Designing a nanobody against a tetrahydromethanopterin synthesis protein

The binder covers a surface made of a helix, neighbouring strands and several loops on a tetrahydromethanopterin synthesis protein from Pseudomonadota. All structures and binding outcomes here come from computer prediction, not from experiment.

Target sequence: MPLIHECVVTTLSPEGRPHIAPLGLIEEHGFWIAAPFRPSSTLFNLTHNPKATASFTDDARIFAGLVAGQRNWPLTDIEGWPAPRLSAALAHAELIVARVEEHELRPRFFCRVRRIESHRAFLGMNRARAAVLEAAILATRLDMLPREKIESELAYLQIAIDKTAGDAEREAWNMVMEKIDAYKERAEKCASR

Starting nanobody: EVQLVESGGGLVQAGGSLRLSCAASGSNFDTYVRRWYRQAPGKQRELVASISRYGSTAYVDSVKGRFTISRDNAENTLYLQMNSLKPEDTAVYYCWDYGFGGEGRSYWGQGTQVTVSS

Modelled complex:
């Protein structure tokens, strides 16, 4: 299994309008591969604009917010490059699509990394931030997993929240839980019909 | 190296139609995305339309419903069908390609003049 970089990717419409989304970039054979699902704004934008920016952040609220539908996160222009980065990025990578492998559901965009730049220090790993990321991933797969498995995973992740979360991490956790709770309520109503 | 040659420009009355062509030639031609741009006197060059290697299209609002971008892969030719032309469409129209290579390169044509008389 290849290494996956969990980041936030800025893509551009043909007119140059930015769109951000969380995306795992697959590191394989000297490329970083974006594989967005059909349909998505990320896919449309990459299809029409080969330049993108990966932002690496430790702010769990951004990942949680994006999964919960909040997309208004501050962006900072990069000199000499059309796709801005997250203002919160600790580092960014400038991506250029060099090859595309077609697929009915998840085309694979093989990106060359032009440049990586650091902006702020990484102050170490935090278990609550990792737990928020795992919970956000679960929140995108609620249709694919048994309820008992979801509950078991969340109970385990809650331990990291209880022991190591600050205010920002608790806020992020609550955003993800709200989305999961809303799904459970909709699923309960549909099952009772 | 890719060379792009536009043709089909000219003078037309408002409400008329023109079809622009862009013939692409060169070894190892493999396009990712192709676009038409235009530049009116005293203005910056602007996107008109874009077409992906998959056939997905995009247009600026001012030309939606009037212009159609298309391609013929067998002839390596890009087209722009321009209907219901307006005087504000007067510009030099440029073909643009982004093609695959070691680093990915863009190529520009030399342009073709479109003049729409009122």

Numbering runs sequentially along each chain, without an antibody scheme. The target's helix carries F44, L46, T47 and H48; its strands carry I96 through V100, F109 and R112; and its loops supply P14, E15, R38, N49, P50 and E102. Every change is made in the binder, mostly within or beside its binding loops (CDR1, CDR2 and CDR3). Each step is compared with the parent sequence, the best design up to that point.

Step 1. Problem: What follows from R to L at position 35 in CDR1, together with F to L at position 100 in CDR3? Solution: Computed binding drops sharply, and the variant cannot be placed reliably. The parent's R35 hydrogen-bonds to the backbone of target H48, which a leucine side chain cannot do, while F100 lies against target V97, A98 and R99. Either change could be responsible.

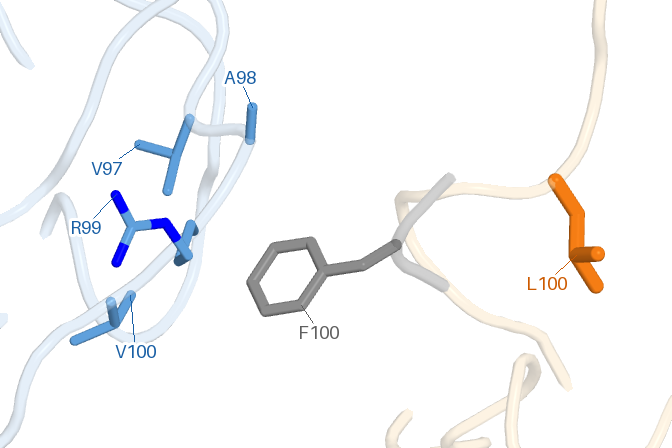
F to L at position 100, overlaid on the parent's pose near target V97, A98 and R99, with the old side chain gray, the new one orange and target residues blue. In every panel, a dashed line is a polar contact in that particular model; only those that persist from model to model count as bonds in the text.

Step 2. Problem: How does the binder fare with Y to E at position 32 in CDR1, Y to W at position 54 in CDR2 and F to L at position 100? Solution: It is predicted to bind far worse, with no dependable pose. The parent's Y32 hydrogen-bonds to the backbone of target L46 and rests among T47, P50, V97, V100 and F109. A charge plausibly suits that largely nonpolar patch poorly, though Y54 (against target V100 and E102) and F100 are also replaced.

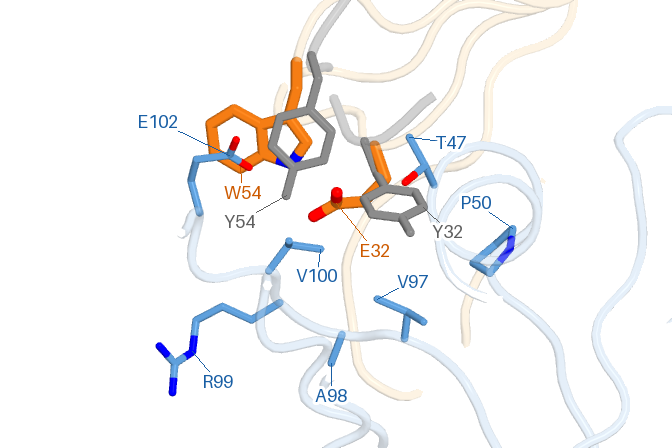
Y to W at position 54 and Y to E at position 32, with target T47, P50, V97, V100 and E102.

Step 3. Problem: What do R to Y at position 53 and Y to H at position 59, both in CDR2, achieve? Solution: The variant underperforms in silico, and its placement is uncertain. Binder R53 and Y59 only graze target E102 and E15, respectively. Losing a positive charge near E102 might matter, but such faint contacts explain little.

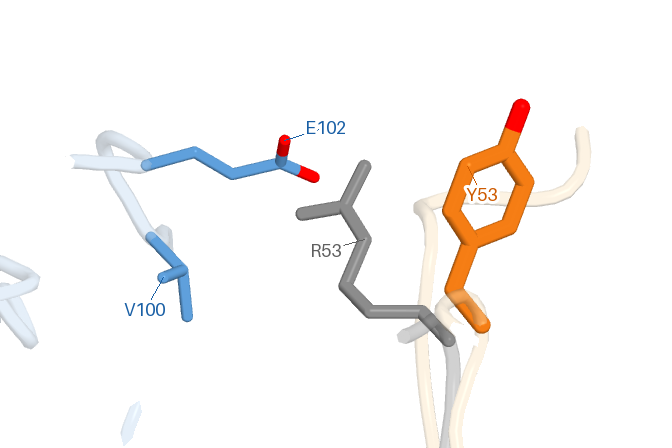
R to Y at position 53, overlaid on the parent's pose beside target V100 and E102.

Step 4. Problem: What is the effect of Y to N at position 32 with T to N at position 57 in CDR2? Solution: Predicted binding is much weaker, and no convincing complex emerges. Asparagine lacks the reach and broad ring of binder Y32, whereas T57 merely brushes target F44 and H48. Losing the tyrosine is the likelier cause, though it is not tested alone.

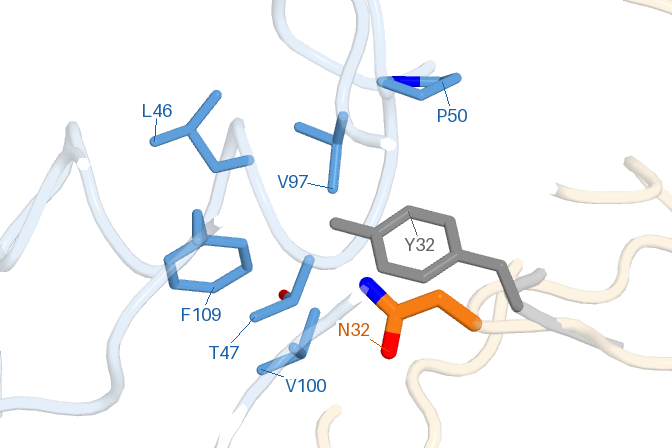
Y to N at position 32, among target L46, T47, P50, V97 and F109.

Step 5. Problem: What does G to D at position 102 in CDR3 do by itself? Solution: Computed binding goes up. The glycine skims target R112, the aspartate makes no lasting contact, and binder F100 loses touch with target R99, so the contacts do not explain the gain. Aspartate may restrain the loop or complement the nearby positive charge. This variant becomes the parent sequence.

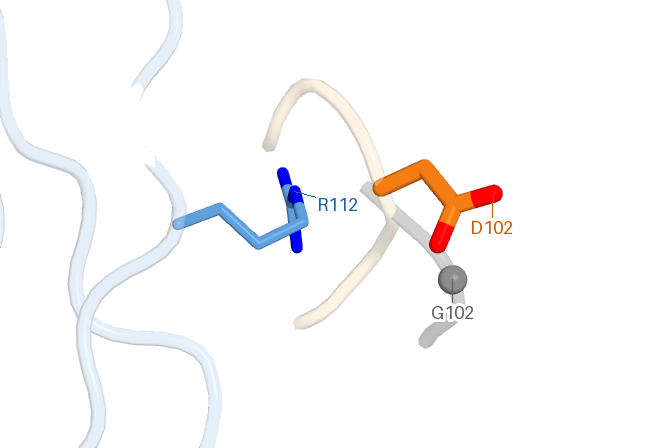
G to D at position 102, near target R112.

Step 6. Problem: How do Y to H at position 98 and D to E at position 102, both in CDR3, compare with the parent? Solution: The pair is predicted to bind worse. Binder Y98 leans on target P50 and K51, while the smaller histidine reaches only P50. Neither acid at position 102 holds a steady contact, so reduced ring coverage is a reasonable but unproven explanation.

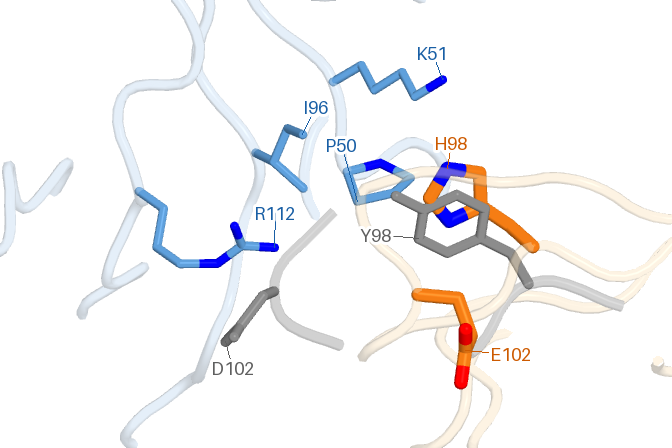
Y to H at position 98 and D to E at position 102, with target P50, K51 and R112.

Step 7. Problem: What comes of V to H at position 33 in CDR1? Solution: Computed binding falls steeply, leaving no trustworthy pose. The parent's compact V33 sits against target H48, and a larger, polar ring probably crowds that spot.

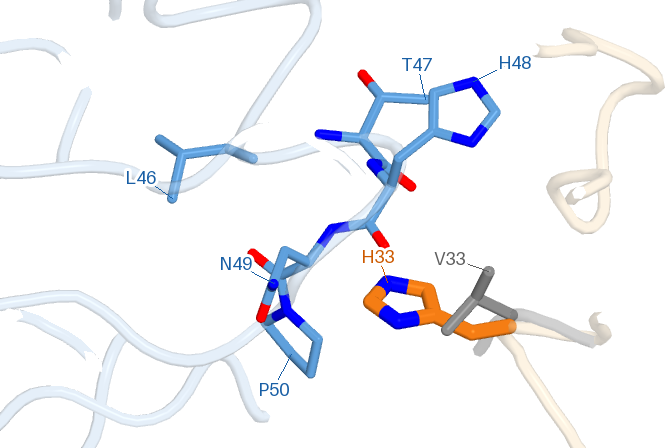
V to H at position 33, overlaid on the parent's pose near target T47, H48 and N49.

Step 8. Problem: What happens with F to Y at position 100 and G to F at position 104 in CDR3? Solution: The design is predicted to bind more weakly. Binder F100 touches target V97 and A98; tyrosine instead contacts A98 and R99 and hydrogen-bonds to the backbone from A98 to V100. Binder F104 meets target I96, V97, A98 and R112, where glycine had no steady partner. These added contacts do not account for the decline.

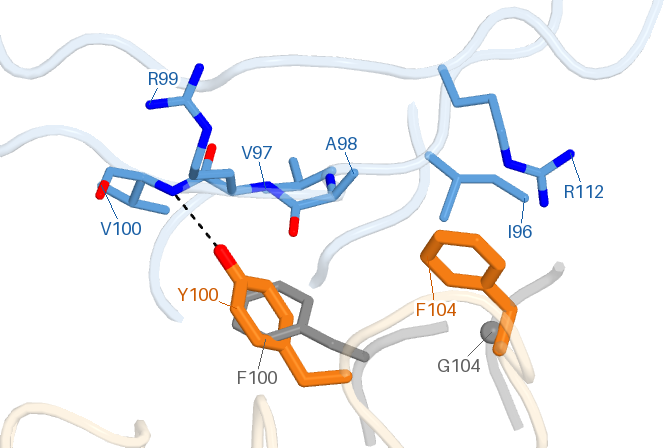
F to Y at position 100 and G to F at position 104, along target I96 to V100 and R112.

Step 9. Problem: Where does S to H at position 50 in CDR2 lead? Solution: The variant underperforms badly in silico and has no well-defined pose. Binder S50 hydrogen-bonds to target H48. Histidine can form hydrogen bonds too, but is probably too bulky to do so from the same place.

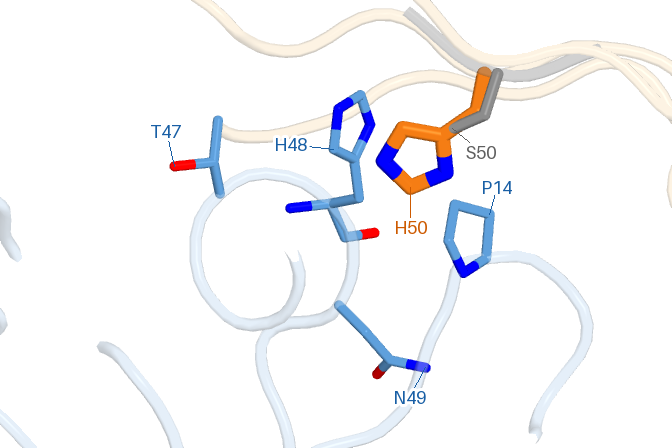
S to H at position 50, beside target P14, T47 and H48.

Step 10. Problem: How does S to L at position 56 in CDR2 affect the design? Solution: Computed binding goes down. Serine bonds to target H48 through both backbone and side chain; leucine keeps the backbone bond and adds contact with target T47. A greasy side chain may be a poor replacement for a polar one here.

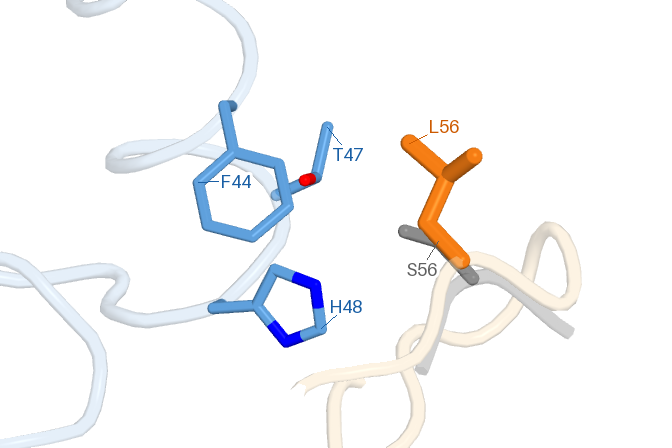
S to L at position 56, near target F44, T47 and H48.

Step 11. Problem: What results from Y to R at position 98? Solution: The binder is predicted to bind far more weakly, and its position becomes unclear. Arginine gives up the ring that lies against target P50 and brings a positive charge toward target K51. Both effects could plausibly hurt.

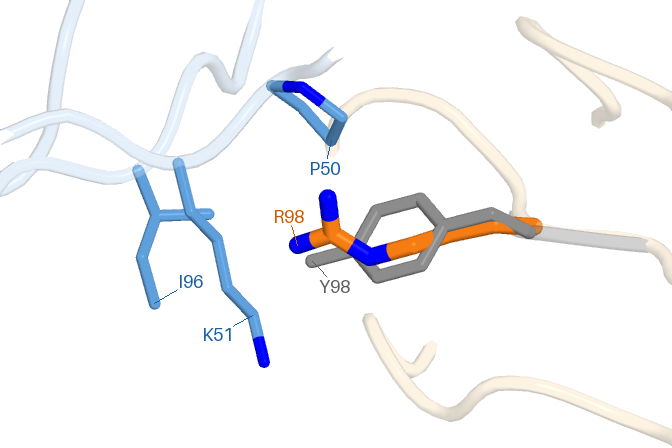
Y to R at position 98, overlaid on the parent's pose by target P50 and K51.

Step 12. Problem: What is the combined effect of Y to F at position 32, S to G at position 50 and Y to W at position 54? Solution: Predicted binding is far worse, and the binder shifts on the target. Binder F32 touches more of the nonpolar patch but loses the bond to target L46, and G50 loses the bond to target H48. Binder W54 bonds to target E102 and spreads onto T47, V100, P107 and F109. The broader contact apparently cannot replace the lost hydrogen bonds, though no change is isolated.

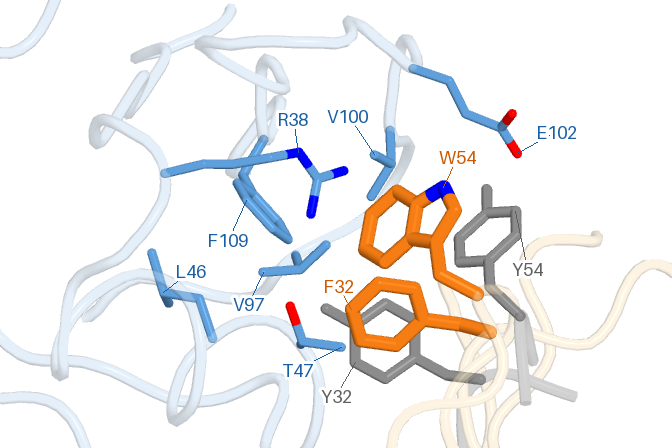
Y to F at position 32 and Y to W at position 54, with target L46, T47, V100, E102 and F109.

Step 13. Problem: How do Y to P at position 32 and Y to R at position 54 fare? Solution: Computed binding plunges, with no credible pose. Proline offers neither the hydroxyl nor the aromatic ring that binder Y32 presents to target L46, P50 and V97. Arginine could in principle pair with target E102, which Y54 touches, but nothing shows that it does.

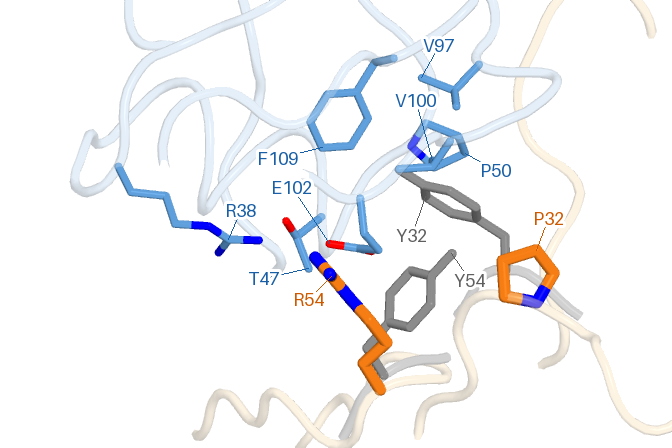
Y to P at position 32 and Y to R at position 54, overlaid on the parent's pose near target P50, V97 and E102.

Step 14. Problem: What about S to G at positions 52 and 56 in CDR2, plus F to Y at position 100? Solution: This variant underperforms by a wide margin in silico and cannot be positioned with confidence. The glycines remove side chains that meet target T47 and H48, and may loosen CDR2. The tyrosine, replacing a ring against target V97 and A98, could also contribute.

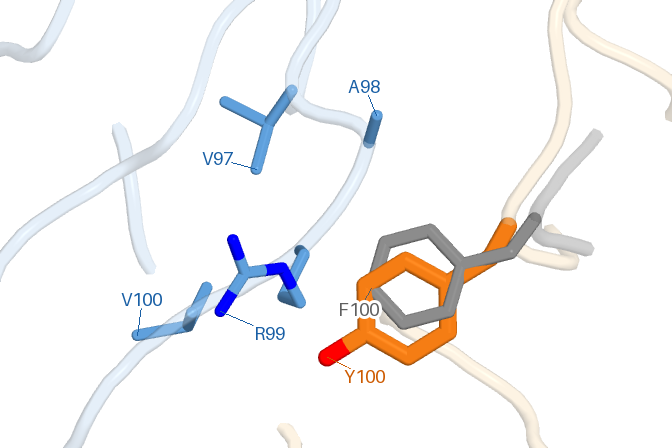
F to Y at position 100, beside target V97, A98 and R99.

Step 15. Problem: What follows from Y to F at position 32, Y to R at position 54 and T to P at position 57? Solution: The design is predicted to bind much worse, without a reliable pose. The hydroxyl for bonding to target L46 disappears, as does the ring against target E102. Proline, replacing a threonine at the fringe of target F44 and H48, may also distort CDR2. The effects cannot be separated.

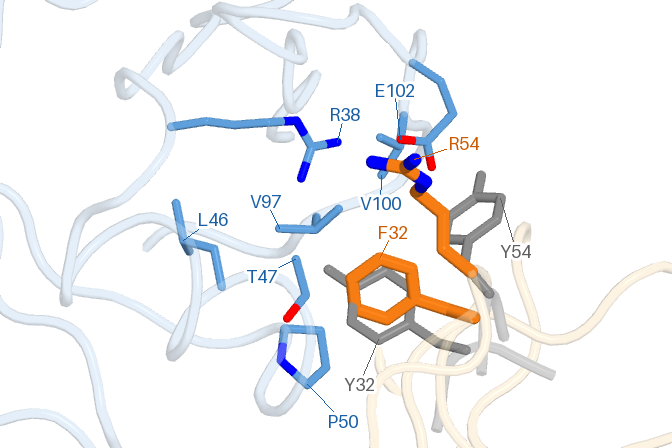
Y to F at position 32 and Y to R at position 54, near target L46, P50, V97 and E102.

Step 16. Problem: What do F to L at position 100 and G to P at position 104 do together? Solution: Computed binding goes up substantially. Leucine keeps phenylalanine's contacts with target V97 and A98, and proline settles against target I96 and A98, where glycine had no steady contact. Binder Y32 regains target V100 and F109, and binder S52 reaches target H48. Proline may stiffen CDR3 in a useful shape, but neither change is tested alone. Both enter the parent sequence, showing that L100 can work in a different context from steps 1 and 2.

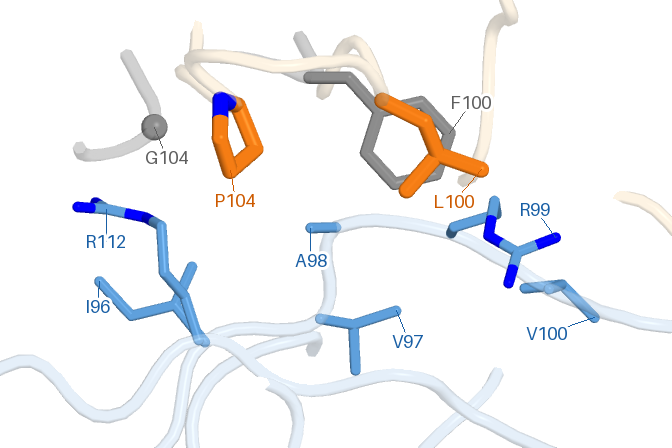
F to L at position 100 and G to P at position 104, against target I96, V97 and A98.

Step 17. Problem: How does CDR2 respond to S to N at position 52, R to L at position 53 and S to E at position 56? Solution: The variant is predicted to bind more tightly. Binder N52 keeps serine's contacts with target T47 and H48 and adds a hydrogen bond to T47. Binder L53 gives up the salt bridge that arginine makes with target E102 in this parent, keeping V100 and gaining T47. Binder E56 retains only the backbone bond to target H48, so serine's side-chain bond is dispensable in this setting. Binder R35 also gains a bond to target N49, and Y54 to target R38. The three changes share the credit and are carried forward.

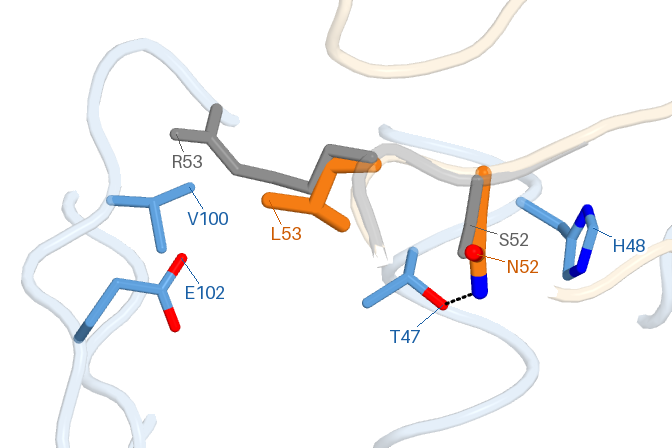
S to N at position 52 and R to L at position 53, with target T47, H48, V100 and E102.

The best design overall combines the changes from steps 5, 16 and 17. It has a confidently modelled interface and is predicted to bind far better than the starting nanobody.

Final nanobody: EVQLVESGGGLVQAGGSLRLSCAASGSNFDTYVRRWYRQAPGKQRELVASINLYGETAYVDSVKGRFTISRDNAENTLYLQMNSLKPEDTAVYYCWDYGLGDEPRSYWGQGTQVTVSS

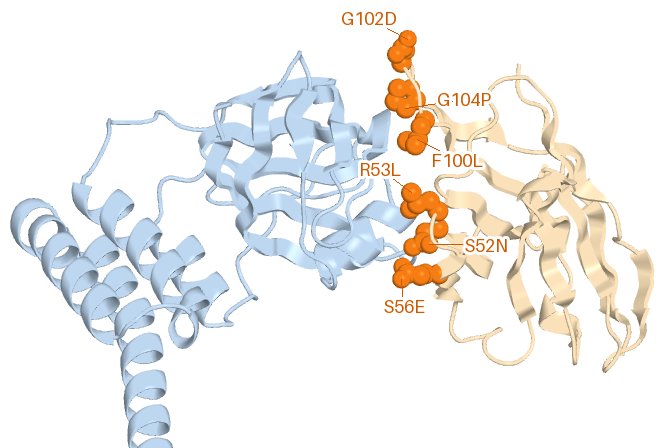
The whole final complex, with the target pale blue, the binder pale orange and side chains that differ from the start as orange spheres.

The predictions favor a binder that surrounds target T47 and H48 with well-fitted side chains: compact V33 and S50, hydrogen-bonding R35 and N52, and nonpolar L53. At position 56, the backbone bonds to H48 and a polar side chain appears preferable to leucine. Binder Y32 seems to need both its hydroxyl, for the target's L46 backbone, and its ring, for the patch around P50, V97, V100 and F109, although it is never changed alone. Tyrosine is also favored at position 98, against target P50, and at position 54, between target R38 and E102.

Along the target strand at I96, V97 and A98, the predictions favor the modest nonpolar pair L100 and P104, with aspartate at position 102 near target R112. They argue against histidine at positions 33 or 50, arginine at position 98, and the combinations that strip CDR2 serines to glycine. Enlarging aromatic side chains just to touch more of the target brings no computed benefit in the combinations tried.